Mutating an antibody Fv against a Pseudonocardia HTH protein

The target is an HTH cro/C1-type domain-containing protein from Pseudonocardia (residues unprefixed): MNLLRLRFTHPDNLTDSEILMAASDLRSDHYRLRPQDVARIVEAVRRRHDLTAREIATLTGYPLRTVFRILRQR

The starting Fv (heavy chain H:, light chain L:, each numbered sequentially): VH: QVQLQQPGSELVRPGASVKLSCKASGYTLTGEVLHWVKQRPGQGLEWIGNIISPVGLINYNEKFKRKATLTVDTSSNTAYMELSSLTSEDSAVYFCTVTVRNYWGQGTSVTVSS VL: DVVMTQTPLSLPVSLGDQASISCRSSQSLEEEYGDTNLHWYLQKPGQSPKLLIYKVSNRASGVPDRFSGSGSGTDFTLKISRVEAEDLGVYFCSQRKDSPKTFGGGTKLEIK

Predicted complex (target, then binder):
């Protein structure tokens, strides 16, 4: 999944698989995505997949505290 | 059509290993999280672990970490769980599930008999 | 591990009755971010489990509105307003706040 594409595609228009793959791309992406785009990906994974916040942190490469902060803002 | 196909039963001897299959139809496992669950007769459910297919990350329940090995073969669209060093405690029904889709295999009944 | 305790273990009912199943967790299931990852499954006789309610009160696709979930913290309830024959089976609660995912011992809903 190209993370630049996500700036132009709302997560509600992505499949469950595309959301999971977009989240995994955050681990190795050297781009500086806007905070709102990162938040949309994390929130979509939380909403659409059976993963703990810790598993989402591992999947995305973000610290657990960052995942909690994003999920709290919804 | 069945979205996750598992064999119905396996009869194995103590100390052996068995490799249980879980074949997906109508979608690809590549972009899924697949979980495995154990149910002993007349008892509750135990989560064994999951595999997060896009990144190949595997999370195990510590209880099963030296018992179970989870894999996915993307070319055959099939998930596998290998159970090693079987004992009578391993006799159970084993389900695979893509829980977000509410897809469950029908379960494989493993019987460990001396 | 988070221990999930269900009561009752067996719940005999007549068709059309209201049914109520309790689930308690050994620690709060409320996430730091406000979510509560408490789920309910139904396993009908001879079948695999199926998700019924997710995150306390949200019905899975195709689940009738006679099923409702409620609760917070450590105490949760599943209610069935009018039991039908298709509702019979074993109900499990589960948590996904922490690893490993854990399940309650089950409540068998059966006819008197």
């Amino acid at each position: 999944m190209n993370l630049l594409r996500l700036r132009f595609t709302h997560p509600d228009n992505l499949t469950d698989s595309e959301i999971l793959m977009a989240a995994s791309d955050l681990r190795s992406d050297h781009y500086r995505l806007r905070p709102q785009d990162v938040a949309r990906i994390v929130e979509a994974v939380r909403r659409r997949h059976d993963l703990t916040a810790r598993e989402i942190a591992t999947l995305t490469g973000y610290p657990l505290r960052t995942v909690f902060r994003i999920l709290r803002q919804r | 059509q069945v979205q996750l196909q598992q064999p119905g039963s396996e009869l194995v001897r103590p100390g052996a290993s068995v490799k249980l299959s879980c074949k997906a139809s109508g979608y690809t496992l590549t972009g899924e999280v697949l979980h495995w669950v154990k149910q002993r007769p007349g008892q509750g459910l135990e989560w064994i672990g999951n595999i997060i297919s896009p990144v190949g990350l595997i999370n195990y329940n510590e209880k099963f970490k030296r018992k179970a090995t989870l894999t996915v073969d993307t070319s055959s669209n099939t998930a596998y769980m290998e159970l090693s060093s079987l004992t009578s405690e391993d006799s159970a029904v084993y389900f695979c599930t893509v829980t977000v889709r509410n897809y469950w295999g029908q379960g494989t009944s493993v019987t460990v008999s001396s | 591990d988070v221990v999930m305790t269900q009561t009752p273990l067996s719940l005999p009912v007549s068709l059309g009755d209201q049914a109520s199943i309790s689930c308690r967790s050994s620690q709060s299931l409320e996430e730091e971010y406000g979510d509560t990852n408490l789920h309910w499954y139904l396993q009908k006789p001879g079948q695999s489990p199926k998700l019924l309610i997710y995150k306390v009160s949200n019905r899975a696709s195709g689940v009738p509105d006679r099923f409702s979930g409620s609760g917070s913290g450590t105490d949760f309830t599943l209610k069935i307003s009018r039991v039908e024959a298709e509702d019979l089976g074993v109900y499990f609660c589960s948590q996904r706040k922490d690893s490993p995912k854990t399940f309650g011992g089950g409540t068998k809903l059966e006819i008197k």

All structures and effects described here come from a structural model, and are plausible predictions that no measurement has verified.

Which better describes H:G31N/L:D35S: a stronger predicted binder than its parent, the starting Fv, or a weaker one? A weaker one. In CDR-H1, asparagine rests against S17 where glycine made a backbone hydrogen bond. In CDR-L1, serine loses the aspartate's faint contact with R46. H:R101 gains a salt bridge to D16, but H:H35 and H:T99 lose interactions with D50, which may matter more.

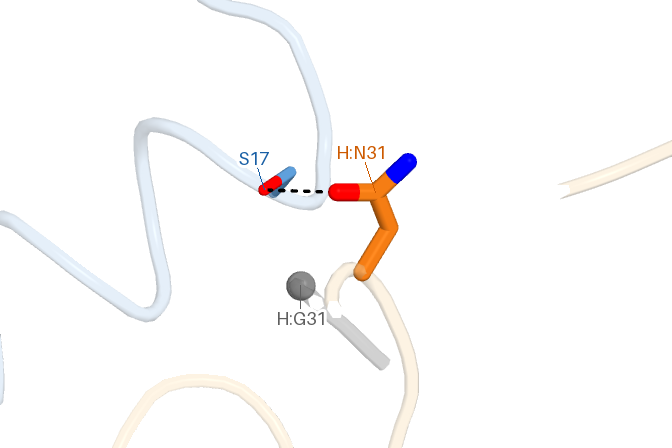
H:G31N near S17, with the old side chain gray, the new one orange and target residues blue. Here and below, any dashes link polar atoms that lie close in one sampled model; the discussion ignores those that don't recur across predictions.

How does H:V55L affect predicted affinity? It has no discernible effect. The longer CDR-H2 side chain keeps S24 and also reaches R27 and L59, but H:H35 and H:T99 lose interactions with D50, perhaps cancelling the gain.

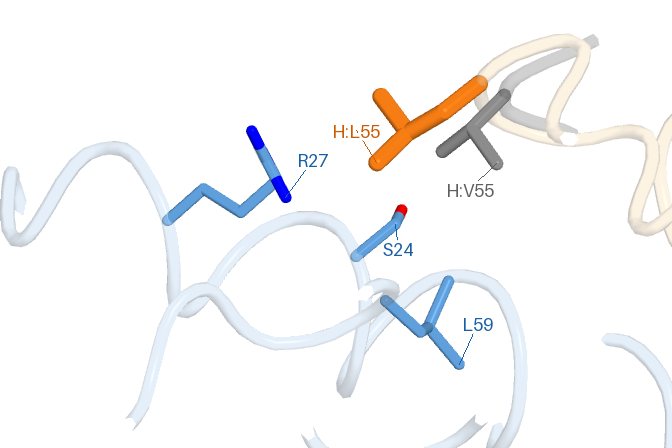
H:V55L with S24, R27 and L59.

Is H:G31T/H:V33W predicted to be a poorer binder than the parent? Yes, far poorer. The parent's H:G31 bonds to S17 and its H:V33 nestles against L20 and L51, whereas the mutant cannot be placed reliably on the target. Tryptophan may be too bulky for the valine's space, though threonine could contribute.

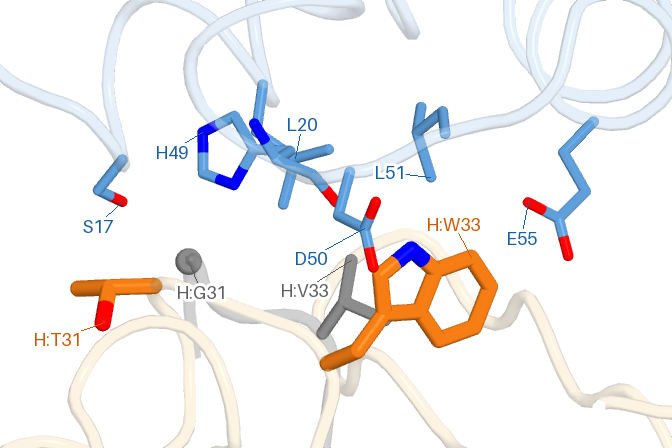
H:G31T/H:V33W with S17, L20, H49, D50, L51 and E55.

Is L:Y33F/L:D98E expected to bind more strongly than the parent, or more weakly? Neither; it binds about equally. Phenylalanine keeps the tyrosine's contact with L71 and adds R46, while the backbone hydrogen bond to R74 disappears. Either acid at L:98, in CDR-L3, only grazes T52. The tyrosine hydroxyl appears dispensable.

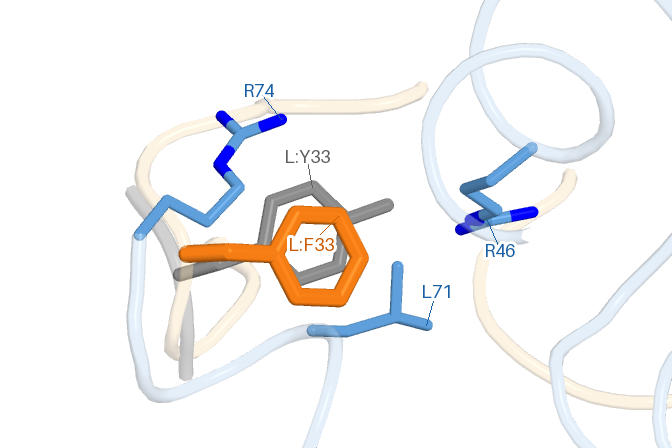
L:Y33F with R46, L71 and R74, the old binder overlaid on the new pose.

What does H:P54L/H:L57I do to predicted affinity? Nothing discernible. In CDR-H2, leucine keeps the proline's contact with M21 but not L20, and isoleucine covers T58 and L59 as before. L:K101 gains a salt bridge to the target's E55 while L:E32 loses its own to R72, so the changes may balance.

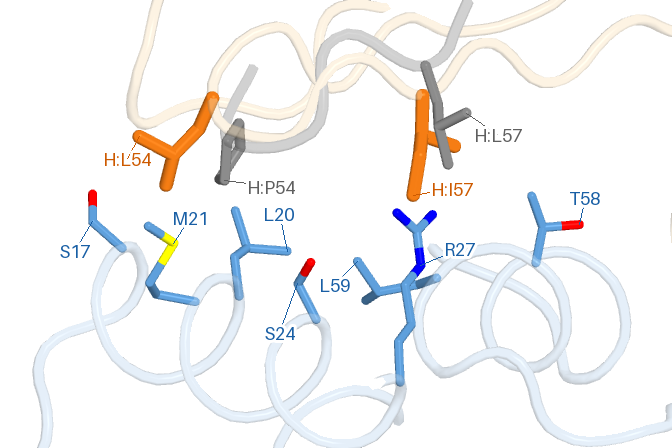
H:P54L/H:L57I with S17, L20, M21, S24, R27, T58 and L59.

Does the model make H:G31L/L:K55E a poorer binder than the parent? No, an equivalent one. Leucine leans on S17 in place of the glycine's backbone hydrogen bond. In CDR-L2, a lysine that merely brushed R47 becomes a glutamate paired with R46. A gain at one site could be masking a loss at the other.

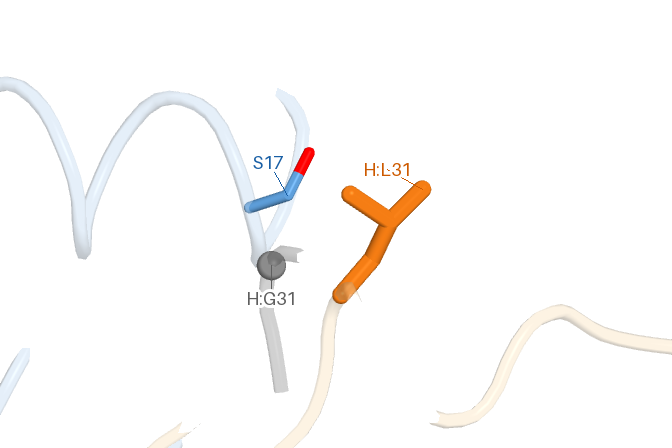
H:G31L with S17.

Which is H:G31N/H:V33W predicted to be, stronger or weaker than the parent? Much weaker. No dependable binding arrangement replaces the parent's contacts from these positions to S17, L20 and L51. H:G31N still docked when paired with L:D35S, whereas neither mutant containing H:V33W docks reliably, which points to crowding by the tryptophan.

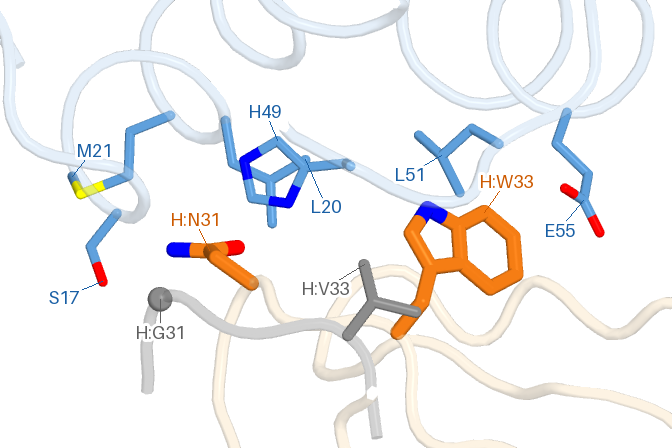
H:G31N/H:V33W with S17, L20, M21, H49, L51 and E55.

What is the computed effect of H:P54F/L:Y33W on affinity? Affinity decreases. Tryptophan spreads over A53, F68, L71 and R72, but the backbone bond to R74 goes. Phenylalanine touches only M21, and H:V33 and H:I52 also lose L20. The larger rings may shift the heavy chain off this hydrophobic patch, though neither can be blamed separately.

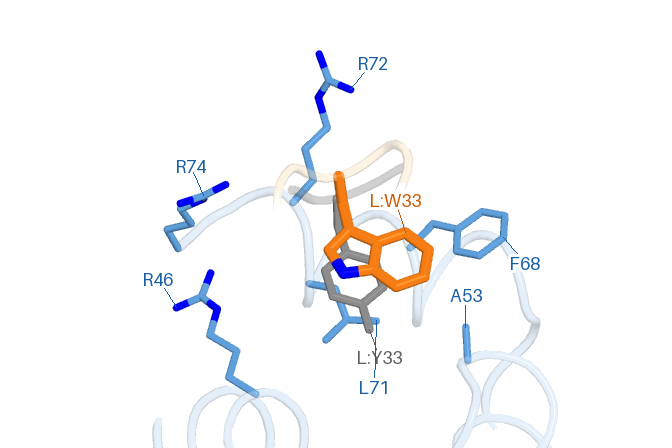
L:Y33W with R46, A53, F68, L71, R72 and R74.

Is L:K55E alone expected to bind more poorly than the parent? No, it binds better and becomes the parent. Lysine placed a positive charge beside R47, whereas glutamate forms a salt bridge with R46, and H:R101 pairs with D16. Matching the arginines' charge seems to outweigh the glutamate's proximity to D50 and the lost salt bridge between L:K101 and D50. By comparison, H:G31L probably offset this benefit earlier.

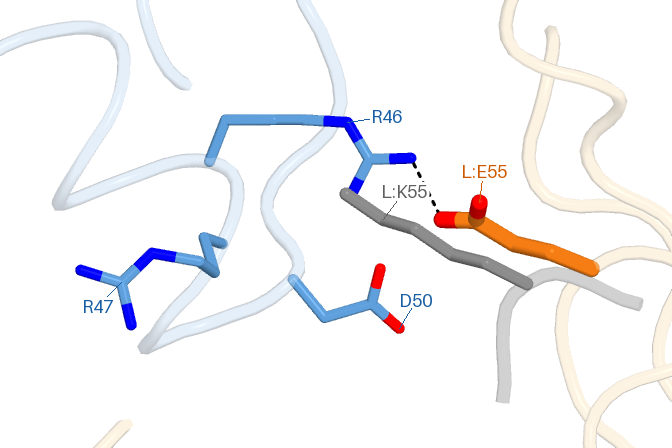
L:K55E with R46, R47 and D50.

Stronger or weaker than the new parent: what is predicted for H:S53M/L:Y33F? Neither; the two are comparable. The CDR-H2 serine scarcely reached L20, and methionine finds no lasting partner. Phenylalanine keeps the contacts that tyrosine now makes with F68, L71 and R72, and adds A53. Again the ring seems to matter more than its hydroxyl.

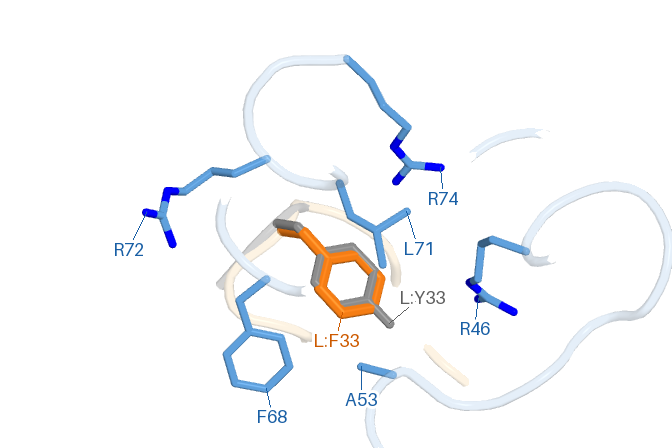
L:Y33F with R46, A53, F68, L71, R72 and R74.

How does modelled affinity respond to H:E32D/H:V100T? It increases, and this mutant becomes the parent. The shorter CDR-H1 acid remains near the like-charged D16 but now hydrogen-bonds to H49. In CDR-H3, threonine keeps the valine's contacts with H49 and D50. H:H35 bonds to the backbone of D50 and H:G31 to that of S17, although L:R96 loses several interactions. A more polar surface plausibly suits the H49–D50 loop, but the credit belongs to the pair.

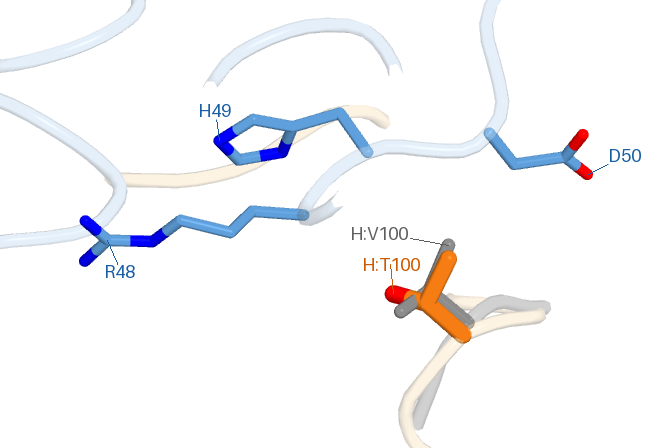
H:V100T with R48, H49 and D50.

Is H:I52L a poorer predicted binder than the parent? Yes, it is poorer. Isoleucine in CDR-H2 spans L20, L51 and L59, while leucine misses L20. L:Y33 and L:N37 also lose hydrogen bonds to R46. The two side chains are equal in size and similarly hydrophobic, so shape probably makes the difference.

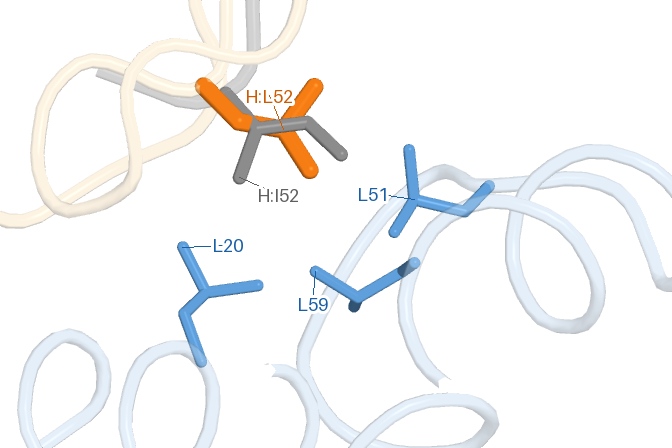
H:I52L with L20, L51 and L59.

Should H:I52T/H:T99D bind more strongly or more weakly than the parent, according to the model? Far more weakly. Threonine at H:52 holds L20 but gives up L51 and L59. In CDR-H3, a hydrogen bond to D50 is replaced by a negative charge beside it. Poorer hydrophobic filling and charge repulsion probably both contribute.

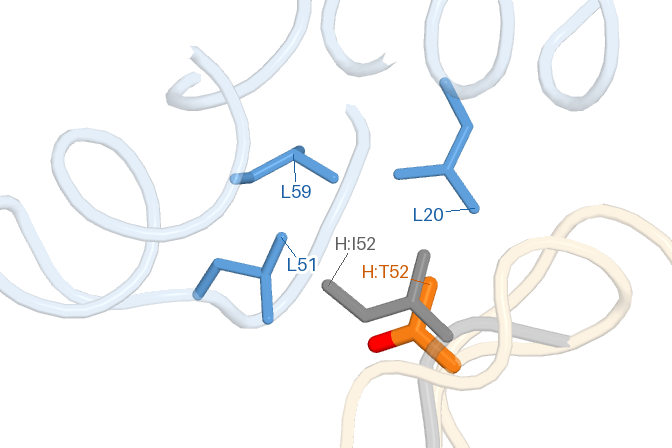
H:I52T with L20, L51 and L59.

What effect is H:N50I/L:E32M expected to have on affinity? Affinity decreases. Isoleucine in CDR-H2 touches the target's E55 but cannot hydrogen-bond to it as asparagine did. Methionine in CDR-L1 stays against F68 but forfeits the salt bridge to R72. Both leave a charged target residue without its former polar partner, a likely cost.

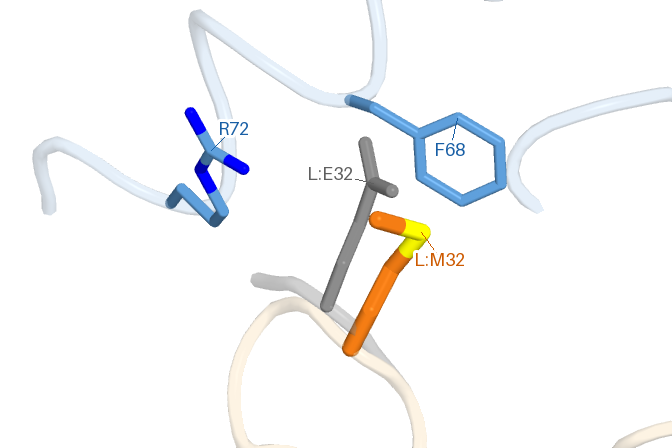
L:E32M with F68 and R72.

Is L:D35T/L:E55D predicted to bind less well than the parent? Yes, less well. L:D35 forms salt bridges with R46 and R74 in this parent, whereas threonine hardly reaches R46. Aspartate at L:55 keeps the charge but loses the glutamate's pairing with R46, presumably because it is too short. Reach appears to count alongside charge.

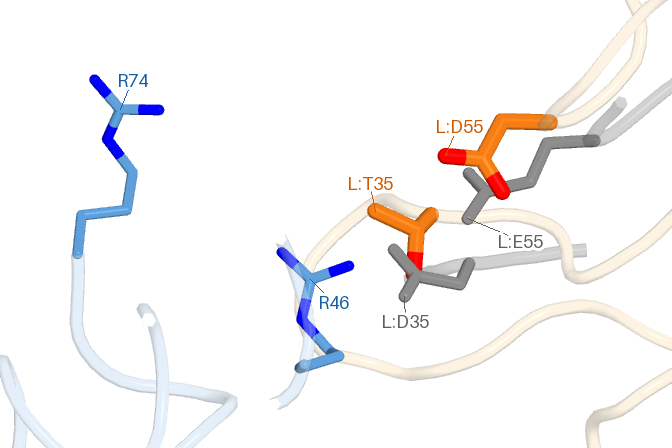
L:D35T/L:E55D with R46 and R74.

Which better describes H:P54V/L:K101R: a stronger modelled binder than the parent, or a weaker one? A stronger one, and it becomes the parent. Valine lies against L20 and M21, where proline met S17 and L20. In CDR-L3, arginine keeps the lysine's salt bridge to D50 and also engages that residue's backbone and the target's E55. Its broad guanidinium group plausibly suits this acidic patch, though the valine may share the credit.

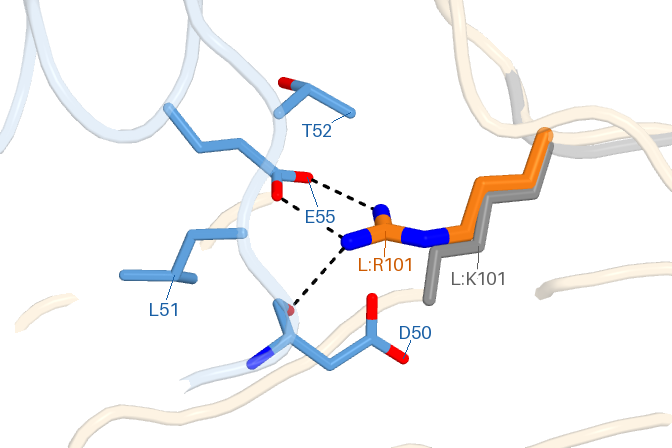
L:K101R with D50, L51, T52 and E55.

How does H:R101Y/L:R96D change predicted affinity? It lowers it sharply. Tyrosine in CDR-H3 loses the salt bridge to D16 and finds no stable replacement. L:R96, in CDR-L3, paired with D50, lay against T52 and bonded to the backbone of L51; aspartate only skims T52. Removing both positive charges and adding a negative one probably suits this acidic surface badly.

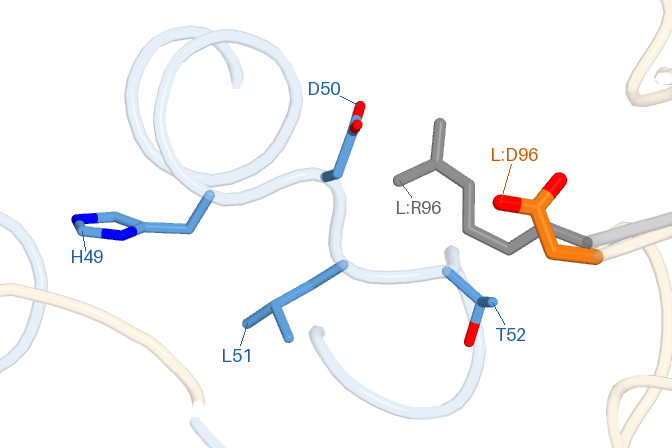
L:R96D with H49, D50, L51 and T52.

Is H:R101S/L:R96Y expected to be a poorer binder than the parent? Yes, a poorer one. Serine also leaves D16 without its salt bridge, and tyrosine rests on D50 without the arginine's charge pairing or its bond to L51. The drop is smaller than with H:R101Y/L:R96D, perhaps because no acid is introduced, though both positions differ.

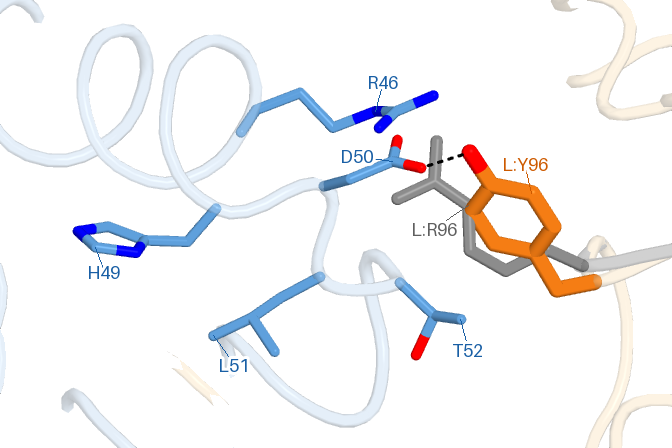
L:R96Y with R46, H49, D50, L51 and T52.

The best design carries H:E32D/H:P54V/H:V100T/L:K55E/L:K101R and is predicted to bind far better than the starting Fv, with a confidently modelled interface.

Its sequence: VH: QVQLQQPGSELVRPGASVKLSCKASGYTLTGDVLHWVKQRPGQGLEWIGNIISVVGLINYNEKFKRKATLTVDTSSNTAYMELSSLTSEDSAVYFCTVTTRNYWGQGTSVTVSS VL: DVVMTQTPLSLPVSLGDQASISCRSSQSLEEEYGDTNLHWYLQKPGQSPKLLIYEVSNRASGVPDRFSGSGSGTDFTLKISRVEAEDLGVYFCSQRKDSPRTFGGGTKLEIK

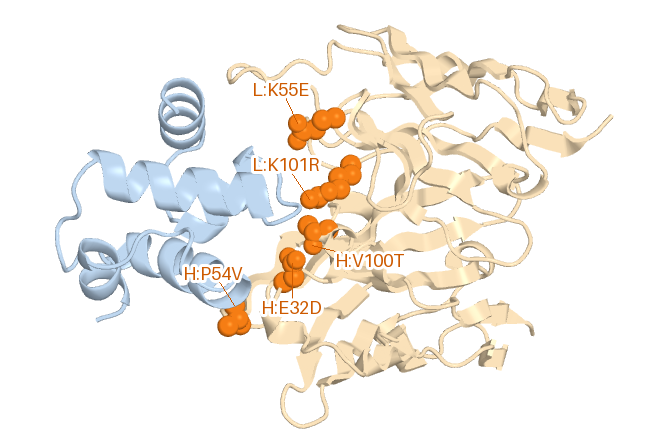
The whole final complex, with the target pale blue, the binder pale orange and the side chains that differ from the start as orange spheres.

The predictions favor a binder that surrounds H49, D50 and E55 with polar and basic groups: hydrogen-bonding side chains at H:D32, H:H35, H:N50 and H:T99, a small polar H:T100, and arginines at L:96 and L:101. H:R101 supplies a positive partner for D16. The target's R46, R72 and R74 call for acids that can reach them, namely L:E55, L:E32 and L:D35, alongside tyrosine or phenylalanine at L:33 over F68 and L71.

On the hydrophobic patch of L20, M21, L51 and L59, the model prefers moderately sized aliphatic residues: valine at H:33 and H:54, and specifically isoleucine at H:52, with more latitude at H:55 and H:57. It disfavors mutants that put bulky rings at H:33 or H:54, place acids at H:99 or L:96, or remove or shorten the partners of the target's charged residues. Most of these preferences rest on paired mutations; only L:K55E, H:I52L and H:V55L were modelled alone.